The target, a DUF4142 domain-containing protein from Acidovorax sp. Leaf160 (possibly a single domain of it): MLAAAPAWSQKPLTRALTPQESHFLDTAARNGLAEIAAARLAQGKARTTEVRAFAQQMADDHAVVNRELASLATARSHALPRTPDAAQQAQIERMAPLAPEAFERQYVEVLGVQAHRASVALFEQVERSTQDRDIQEFAARTLLNLRRHLELSQSLHQALSGKHGG

The starting design, a 77-residue minibinder: MREFSEEDRKFAERLIELYRKLGAERMKEFLKENFSREELKEIRNIYMLYYLKQGSEKAGDDEFEAFEVIKEAVREA

Modelled complex:
């Protein structure tokens, strides 16, 4: 089988993903799904107006990111995960029975601060290393919002800690 | 806690206008001179809620930079 190359051989629109690029797409997708799932839980459980507003923004923004991930993956014949991983699911499950105040602190600390630090690092690494221009541009654009998410979550975490606590 | 009111929205909009008029350094000094640390913490929380309610597509760079300035004023007050 030596099938003839398509007539478009001089226009390499997509190429095979490297292991690092595949890892990026899968991890970013799982991270976004975890953020969306936790945000929807927070919209129902949180009593603090700021936490509910933050959760709404996380659900909306990460849905946009995951739609873009789906487009990048489809163009490269790569199937994305459709659920968070087991550790992310366990984190969300452990939050679900908490009383509202404890839930809010865990949500903002774990899915706000910790998860966004990890996502910023993930996107920075792929932006530096990928030779795929679409992935590079996507990572660069998304980093602007991920860094703002991290700043907002840190501020919200401080606000919840200062109200404290008891 | 308190509901986000029309008065809160108008106040946040004045903070954005202050940022555009004064820039970061002068706005920070104005806030520190005119509000206590406790008042600035409330202002930060109100402004953060305003920013979050705008959504990412509506809130621009000035809106986020004003938030950073308010946070600095809280730290320094």
């Amino acid at each position: 089988m030596l099938a003839a190359a398509p007539a478009w051989s001089q226009k390499p629109l997509t190429r095979a993903l490297t292991p690092q690029e595949s890892h990026f797409l899968d991890t970013a997708a799982r991270n976004g799904l975890a953020e969306i799932a936790a945000a929807r839980l927070a919209q129902g459980k949180a009593r603090t107006t700021e936490v509910r507003a933050f959760a709404q923004q996380m659900a909306d923004d990460h849905a946009v990111v995951n739609r873009e991930l789906a487009s990048l993956a489809t163009a490269r014949s790569h199937a994305l995960p459709r659920t968070p991983d087991a550790a992310q699911q366990a984190q969300i499950e452990r939050m679900a029975p908490l009383a509202p105040e404890a839930f809010e602190r865990q949500y903002v600390e774990v899915l706000g601060v910790q998860a966004h630090r990890a996502s910023v690092a993930l996107f920075e690494q792929v932006e530096r290393s990928t030779q795929d221009r679409d992935i590079q541009e996507f990572a660069a654009r998304t980093l602007l919002n991920l860094r703002r998410h991290l700043e907002l979550s840190q501020s919200l975490h401080q606000a919840l800690s200062g109200k404290h606590g008891g | 806690m308190r509901e986000f009111s029309e008065e809160d929205r108008k106040f946040a909009e004045r903070l954005i206008e202050l940022y555009r008029k004064l820039g970061a350094e002068r706005m920070k000094e104005f806030l520190k001179e005119n509000f206590s640390r406790e008042e600035l913490k409330e202002i930060r929380n109100i402004y953060m809620l305003y920013y979050l309610k705008q959504g990412s597509e509506k809130a621009g760079d000035d809106e986020f930079e004003a938030f950073e300035v308010i946070k600095e004023a809280v730290r320094e007050a």

The site lay on two helical stretches of the target, Thr49 to Asp61 and Arg148 to Leu160. It combined nonpolar residues (Ala53, Phe54, Leu152, Leu156) with polar and charged ones (Glu50, Gln57, Asp61, Arg148, Glu151, Ser155). The binder met it mainly with helices 3 and 4 and the loop between them. All structures and outcomes here were computed, not measured, with each mutation's effect judged from how a structure predictor scored the interface.

## Round 1: Glu68Met

Glu68, on binder helix 4, sat close to the like-charged target Glu151. With methionine in its place, the design was predicted to bind much more tightly and became the running best. Met68 packed against Glu151, so the mutation probably helped by replacing a repulsion with contact from a flexible, uncharged side chain.

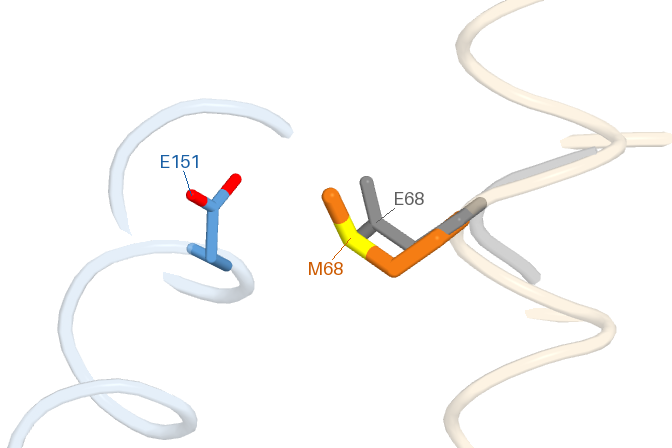
Glu68Met beside target Glu151, with the old side chain in gray, the new one in orange and the target in blue. In every panel, a dashed line is a polar contact in that particular model; the text counts only contacts that most of the models share.

## Round 2: Met48Ser and Ser56Thr

Met48, on binder helix 3, rested on target Ser155 and Leu156, while Ser56 in the following loop hydrogen-bonded to target Gln57 and Asp61. The variant was expected to be a far weaker binder and was dropped. It could not be placed reliably on the target. Serine may have been too small to replace methionine, or threonine's extra methyl may have crowded the loop.

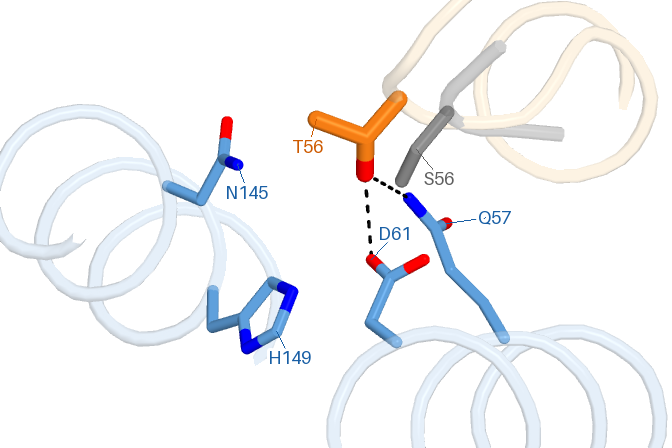
Ser56Thr with target Gln57, Asp61, Asn145 and His149.

## Round 3: Leu52Phe

Leu52, on binder helix 3, bridged the two stretches of the site, touching target Ala53, Phe54, Gln57 and Leu152. Phenylalanine was predicted to weaken binding greatly, so leucine stayed. The ring kept the nonpolar partners and traded Gln57 for Glu50. That small shift hardly explained the loss, but a broad, rigid ring may have fitted poorly where leucine had nestled.

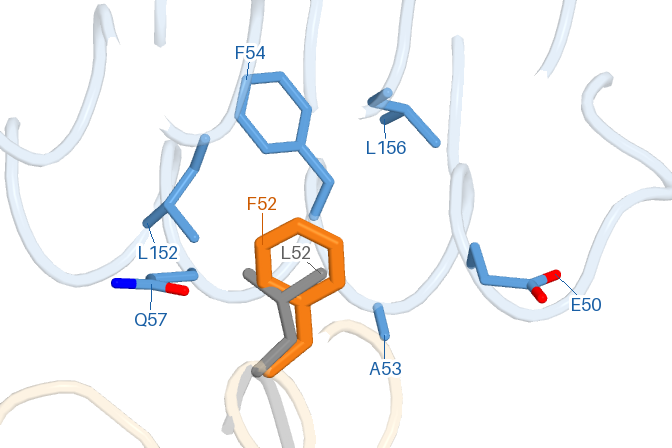
Leu52Phe among target Glu50, Ala53, Phe54, Gln57, Leu152 and Leu156.

## Round 4: Tyr51Leu, Met68His and Val74Ile

The binder's Tyr51 lay against target Leu152 and its Met68 against Glu151; Val74, on helix 4, had no lasting contact. Together the mutations were predicted to be harmless but no improvement, and the running best stood. Leu51 still touched Leu152, His68 hydrogen-bonded to Glu151, Ile74 stayed clear of the target, and neighboring contacts reshuffled. Histidine, like methionine, avoided a negative charge beside Glu151, though gains and losses within the set could have canceled.

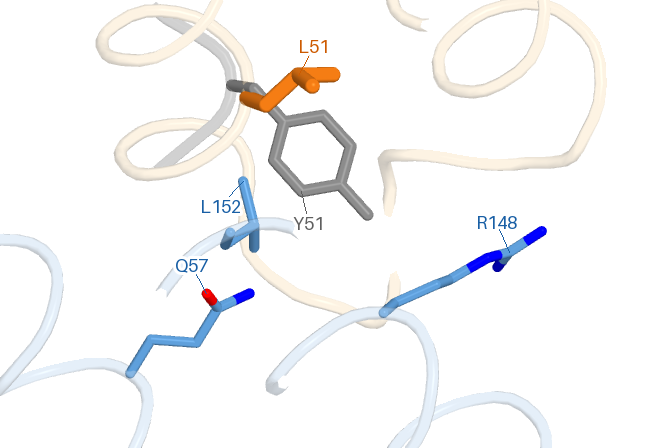
Tyr51Leu with target Gln57, Arg148 and Leu152.

## Round 5: Phe64Leu

On binder helix 4, Phe64 lay across target Arg148 and Glu151. The leucine variant was far inferior by the score and was not kept. No trustworthy binding mode emerged. A flat ring can cover the aliphatic stems of long charged residues, and the smaller, branched leucine presumably could not do so as well.

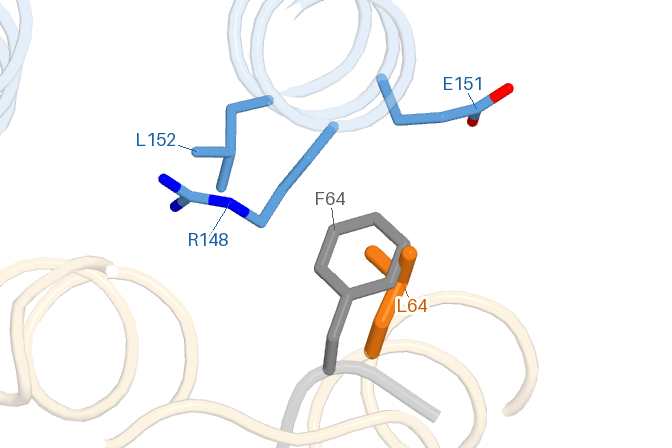
Phe64Leu with target Arg148, Glu151 and Leu152.

## Round 6: Gly60Glu and Lys71Pro

Gly60, in the binder loop, grazed target Arg148. Lys71, on helix 4, formed a salt bridge with target Glu151 and both hydrogen-bonded to and packed against Ser155. The pair was predicted to be very harmful and was discarded.

Glu60 found no stable partner, and Pro71 only brushed Ser155. Binder Met1 also lost target Glu50 and Leu52 lost Leu152, although Phe64 gained Leu152. Proline was the likelier culprit, since it removed the charge pair and tends to disrupt helices, but it was not tested alone.

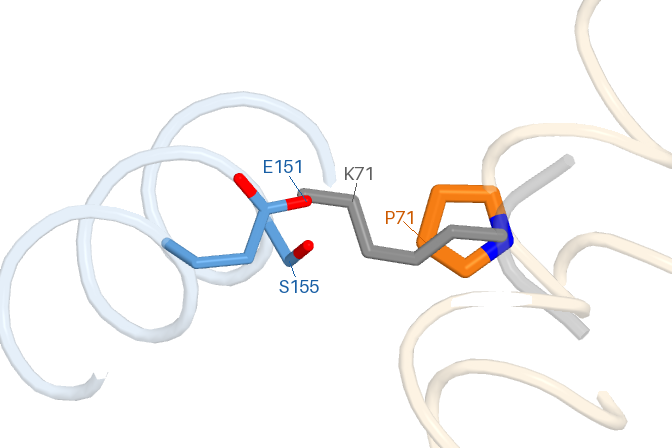
Lys71Pro with target Glu151 and Ser155.

## Round 7: Met48Phe and Gly55Val

Binder Met48 covered target Ser155 and Leu156, and Gly55, at the start of the loop, made glancing contact with target Gln57. This design was predicted to bind far more weakly, leaving the running best unchanged. Its position on the target was uncertain. Both mutations added bulk at the interface, and valine could also have restricted the loop's backbone.

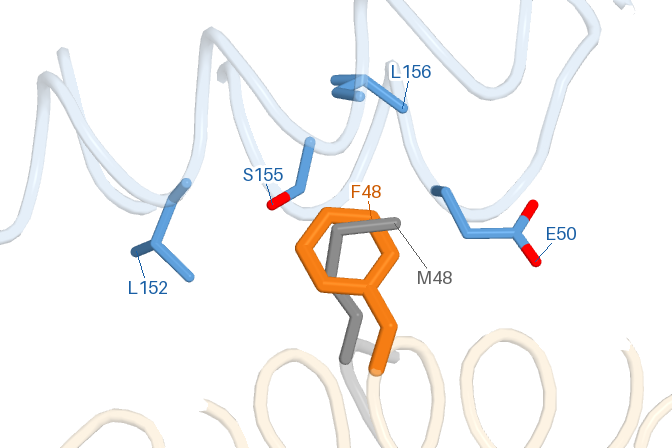
Met48Phe with target Glu50, Leu152, Ser155 and Leu156.

## Round 8: Met48Phe

Here the binder's Met48, against target Ser155 and Leu156, was changed alone. The mutation was predicted to weaken binding and was rejected. Phe48 kept both partners and added Leu152, while binder Leu52 shifted from target Gln57 toward Glu50. The extra contact brought no benefit, perhaps because a stiff ring adapted less well than methionine. The loss was milder than in round 7, suggesting that Gly55Val had added harm there.

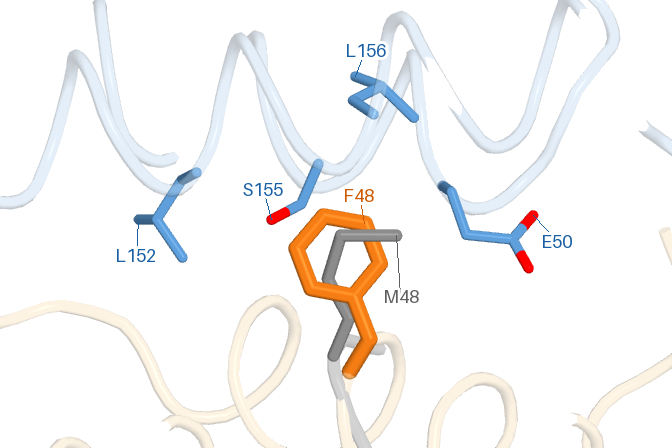
Met48Phe as a single mutation, with target Glu50, Leu152, Ser155 and Leu156.

## Round 9: Lys41Leu and Lys53Leu

Both lysines were on binder helix 3, where Lys41 had no persistent target contact and Lys53 just reached target Thr49. The variant was expected to be a stronger binder and took over as the running best. Leu41 remained out of contact, Leu53 lightly touched target Ala53, and binder Leu52 lost Gln57. These contacts did not explain the gain. Leucine may have steadied the helix or suited the edge of the nonpolar patch.

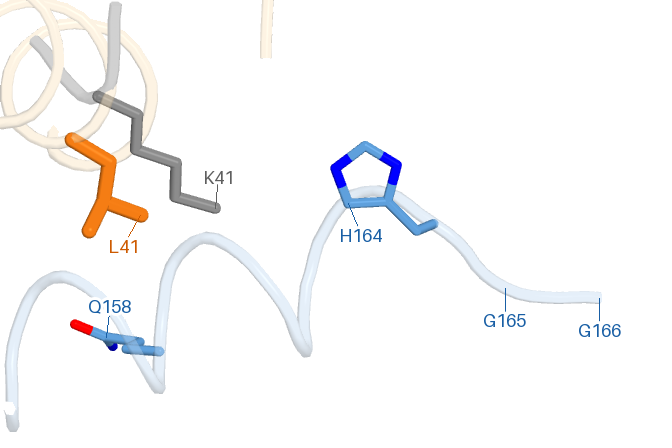
Lys41Leu with target Gln158, His164, Gly165 and Gly166.

## Round 10: Leu49Gln and Tyr51His

Binder Leu49 packed against target Thr49 and Glu50, and Tyr51 against Leu152. Changing both was predicted to be harmful, and neither mutation was carried forward.

Gln49 hydrogen-bonded to Glu50 but left Thr49, while His51 stayed on Leu152. Binder Arg44 and Leu53 gained contacts, but Ser56 lost its bond to target Asp61 and Phe67 left Ser155. The new hydrogen bond apparently did not make up for poorer nonpolar packing and the losses elsewhere.

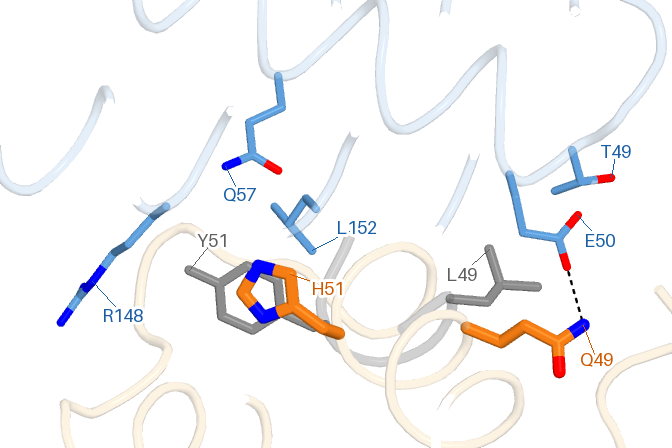
Leu49Gln and Tyr51His with target Thr49, Glu50, Gln57, Arg148 and Leu152.

## Round 11: Ser56Ala and Met68Leu

In the running best, Ser56 hydrogen-bonded to target Asp61 and Met68 leaned on target Glu151. The double mutant was inferior by the score and was set aside. Leu68 still packed against Glu151, whereas Ala56, lacking a hydroxyl, only skimmed Asp61. The missing hydrogen bond was the simplest explanation, although leucine may have contributed.

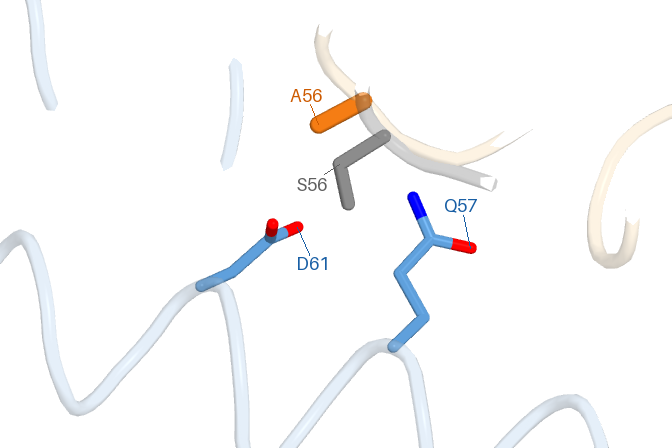
Ser56Ala with target Gln57 and Asp61.

## Round 12: Lys21Arg

Lys21, on binder helix 1, had no regular contact with the target. Arginine left predicted binding about the same, and lysine was retained. Arg21 made no lasting contact either, as might be expected of a charge-preserving swap away from the interface.

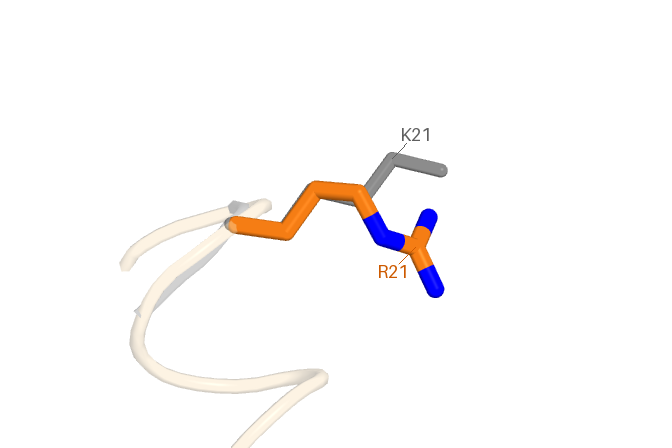
Lys21Arg, with no target residue near enough to draw.

## Round 13: Phe64Tyr

By this point binder Phe64 touched target Arg148, Glu151 and Leu152. With tyrosine, the design was predicted to bind more weakly, so phenylalanine remained. Tyr64 held on to Arg148 alone, suggesting that the hydroxyl displaced the ring. Taken with the larger loss for leucine, this pointed to a preference for an unsubstituted aromatic ring.

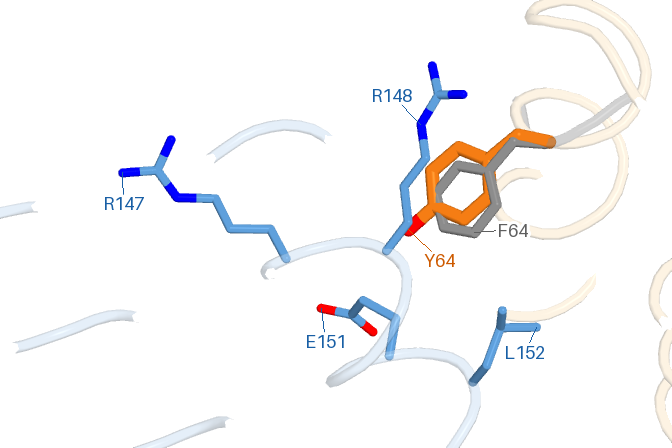
Phe64Tyr with target Arg147, Arg148, Glu151 and Leu152.

## Round 14: Glu42Asp, Leu52Tyr and Phe67Arg

Glu42, on binder helix 3, had no consistent target partner. Leu52 sat against target Ala53, Phe54 and Leu152, and Phe67, on helix 4, against Glu151, Leu152 and Ser155. The set was predicted to weaken binding severely and was abandoned. The model gave no dependable placement. Tyrosine may have repeated phenylalanine's poor fit at position 52, and arginine would have brought a charge against Leu152, but the effects could not be separated.

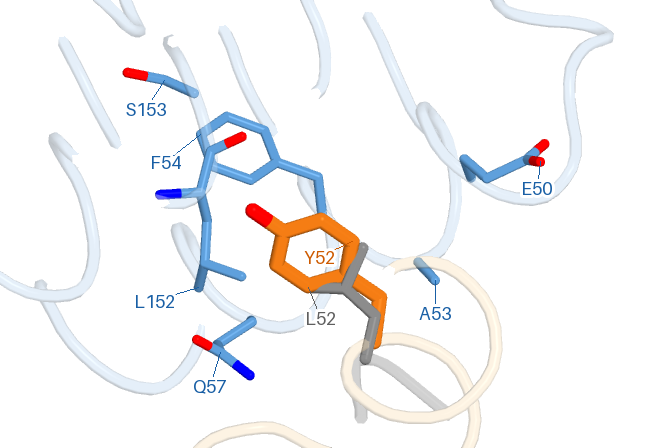
Leu52Tyr, overlaid on the earlier design's pose, with target Glu50, Ala53, Phe54, Gln57, Leu152 and Ser153.

## Round 15: Ser5Thr, Gln54Lys and Gly60Ser

Ser5 and Gly60 lay in binder loops and Gln54 on helix 3, none in sustained contact with the target. The combination was predicted to be helpful, and it became the running best. The new residues formed no lasting contacts either, so any benefit was presumably indirect, perhaps through the binder's own conformation.

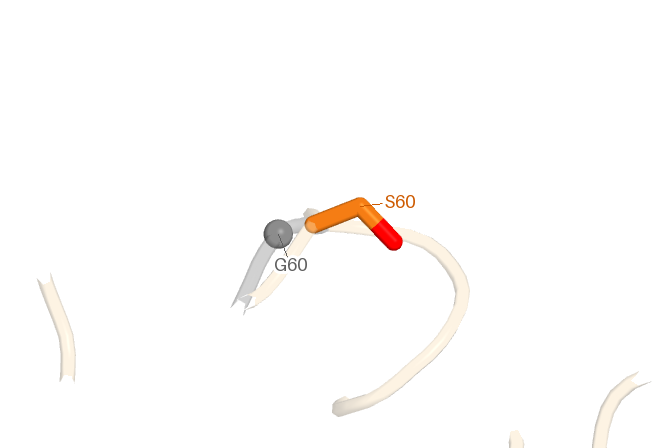
Gly60Ser, with no target residue within drawing range.

## Round 16: Phe35Tyr, Glu39Gln and Ala77Ser

Phe35 was in a binder loop, Glu39 on helix 3 and Ala77 at the C-terminus, and none engaged the target steadily. Predicted to bind more tightly, this variant replaced the running best. All the replacements stayed off the interface, leaving the gain unexplained by contacts and not attributable to any one mutation.

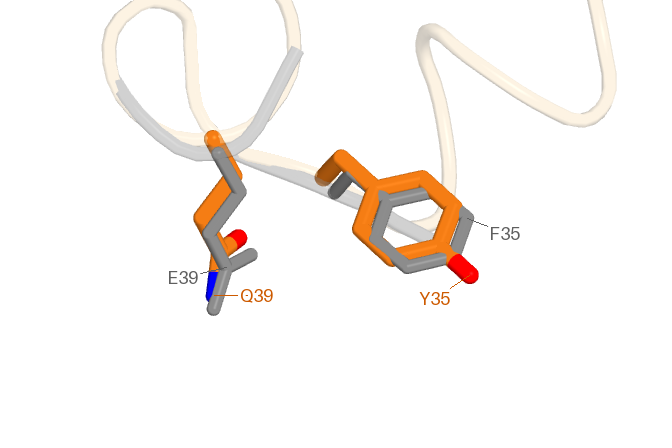
Phe35Tyr and Glu39Gln, with no target residue close enough to show.

## The final design

The best design overall came from round 16: MREFTEEDRKFAERLIELYRKLGAERMKEFLKENYSREQLLEIRNIYMLYYLLKGSEKASDDEFEAFMVIKEAVRES

It carried Glu68Met together with the mutations from rounds 9, 15 and 16. It was expected to be a much stronger binder than the starting design, and its interface was modelled with confidence. At the margins, binder Met1 packed against target Glu50, Ala159 and Leu160, Arg44 touched Ser155 and hydrogen-bonded to Gln158, and Leu53 rested on Ala53.

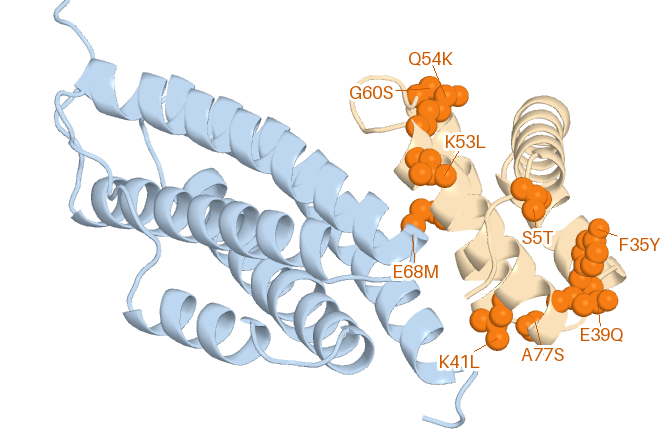
The final complex, with the target in pale blue, the binder in pale orange and side chains that differ from the start as orange spheres.

## What the predictions favored

The predictions favored a closely fitted nonpolar core around target Ala53, Phe54, Leu152 and Leu156. On the binder, that meant leucine at 52, flexible methionine at 48, and phenylalanine at 64 lying over target Arg148, Glu151 and Leu152. Leu49, Tyr51 and Phe67 extended this surface, though they were only changed in combinations, and leucine at 51 was tolerated in one of them.

Around the core, the favored designs complemented the target's charges. Binder Ser56 hydrogen-bonded to target Gln57 and Asp61, binder Asp61 (never mutated) paired with target Arg148, and binder Lys71 paired with target Glu151. An uncharged residue at binder position 68, also beside Glu151, gave the clearest single gain.

The predictions argued against an acid at binder position 68, aromatic rings at 48 or 52, and leucine or tyrosine at 64. With less certainty, they also disfavored serine at 48, valine at 55, loss of the hydroxyl at 56, arginine at 67 and proline at 71.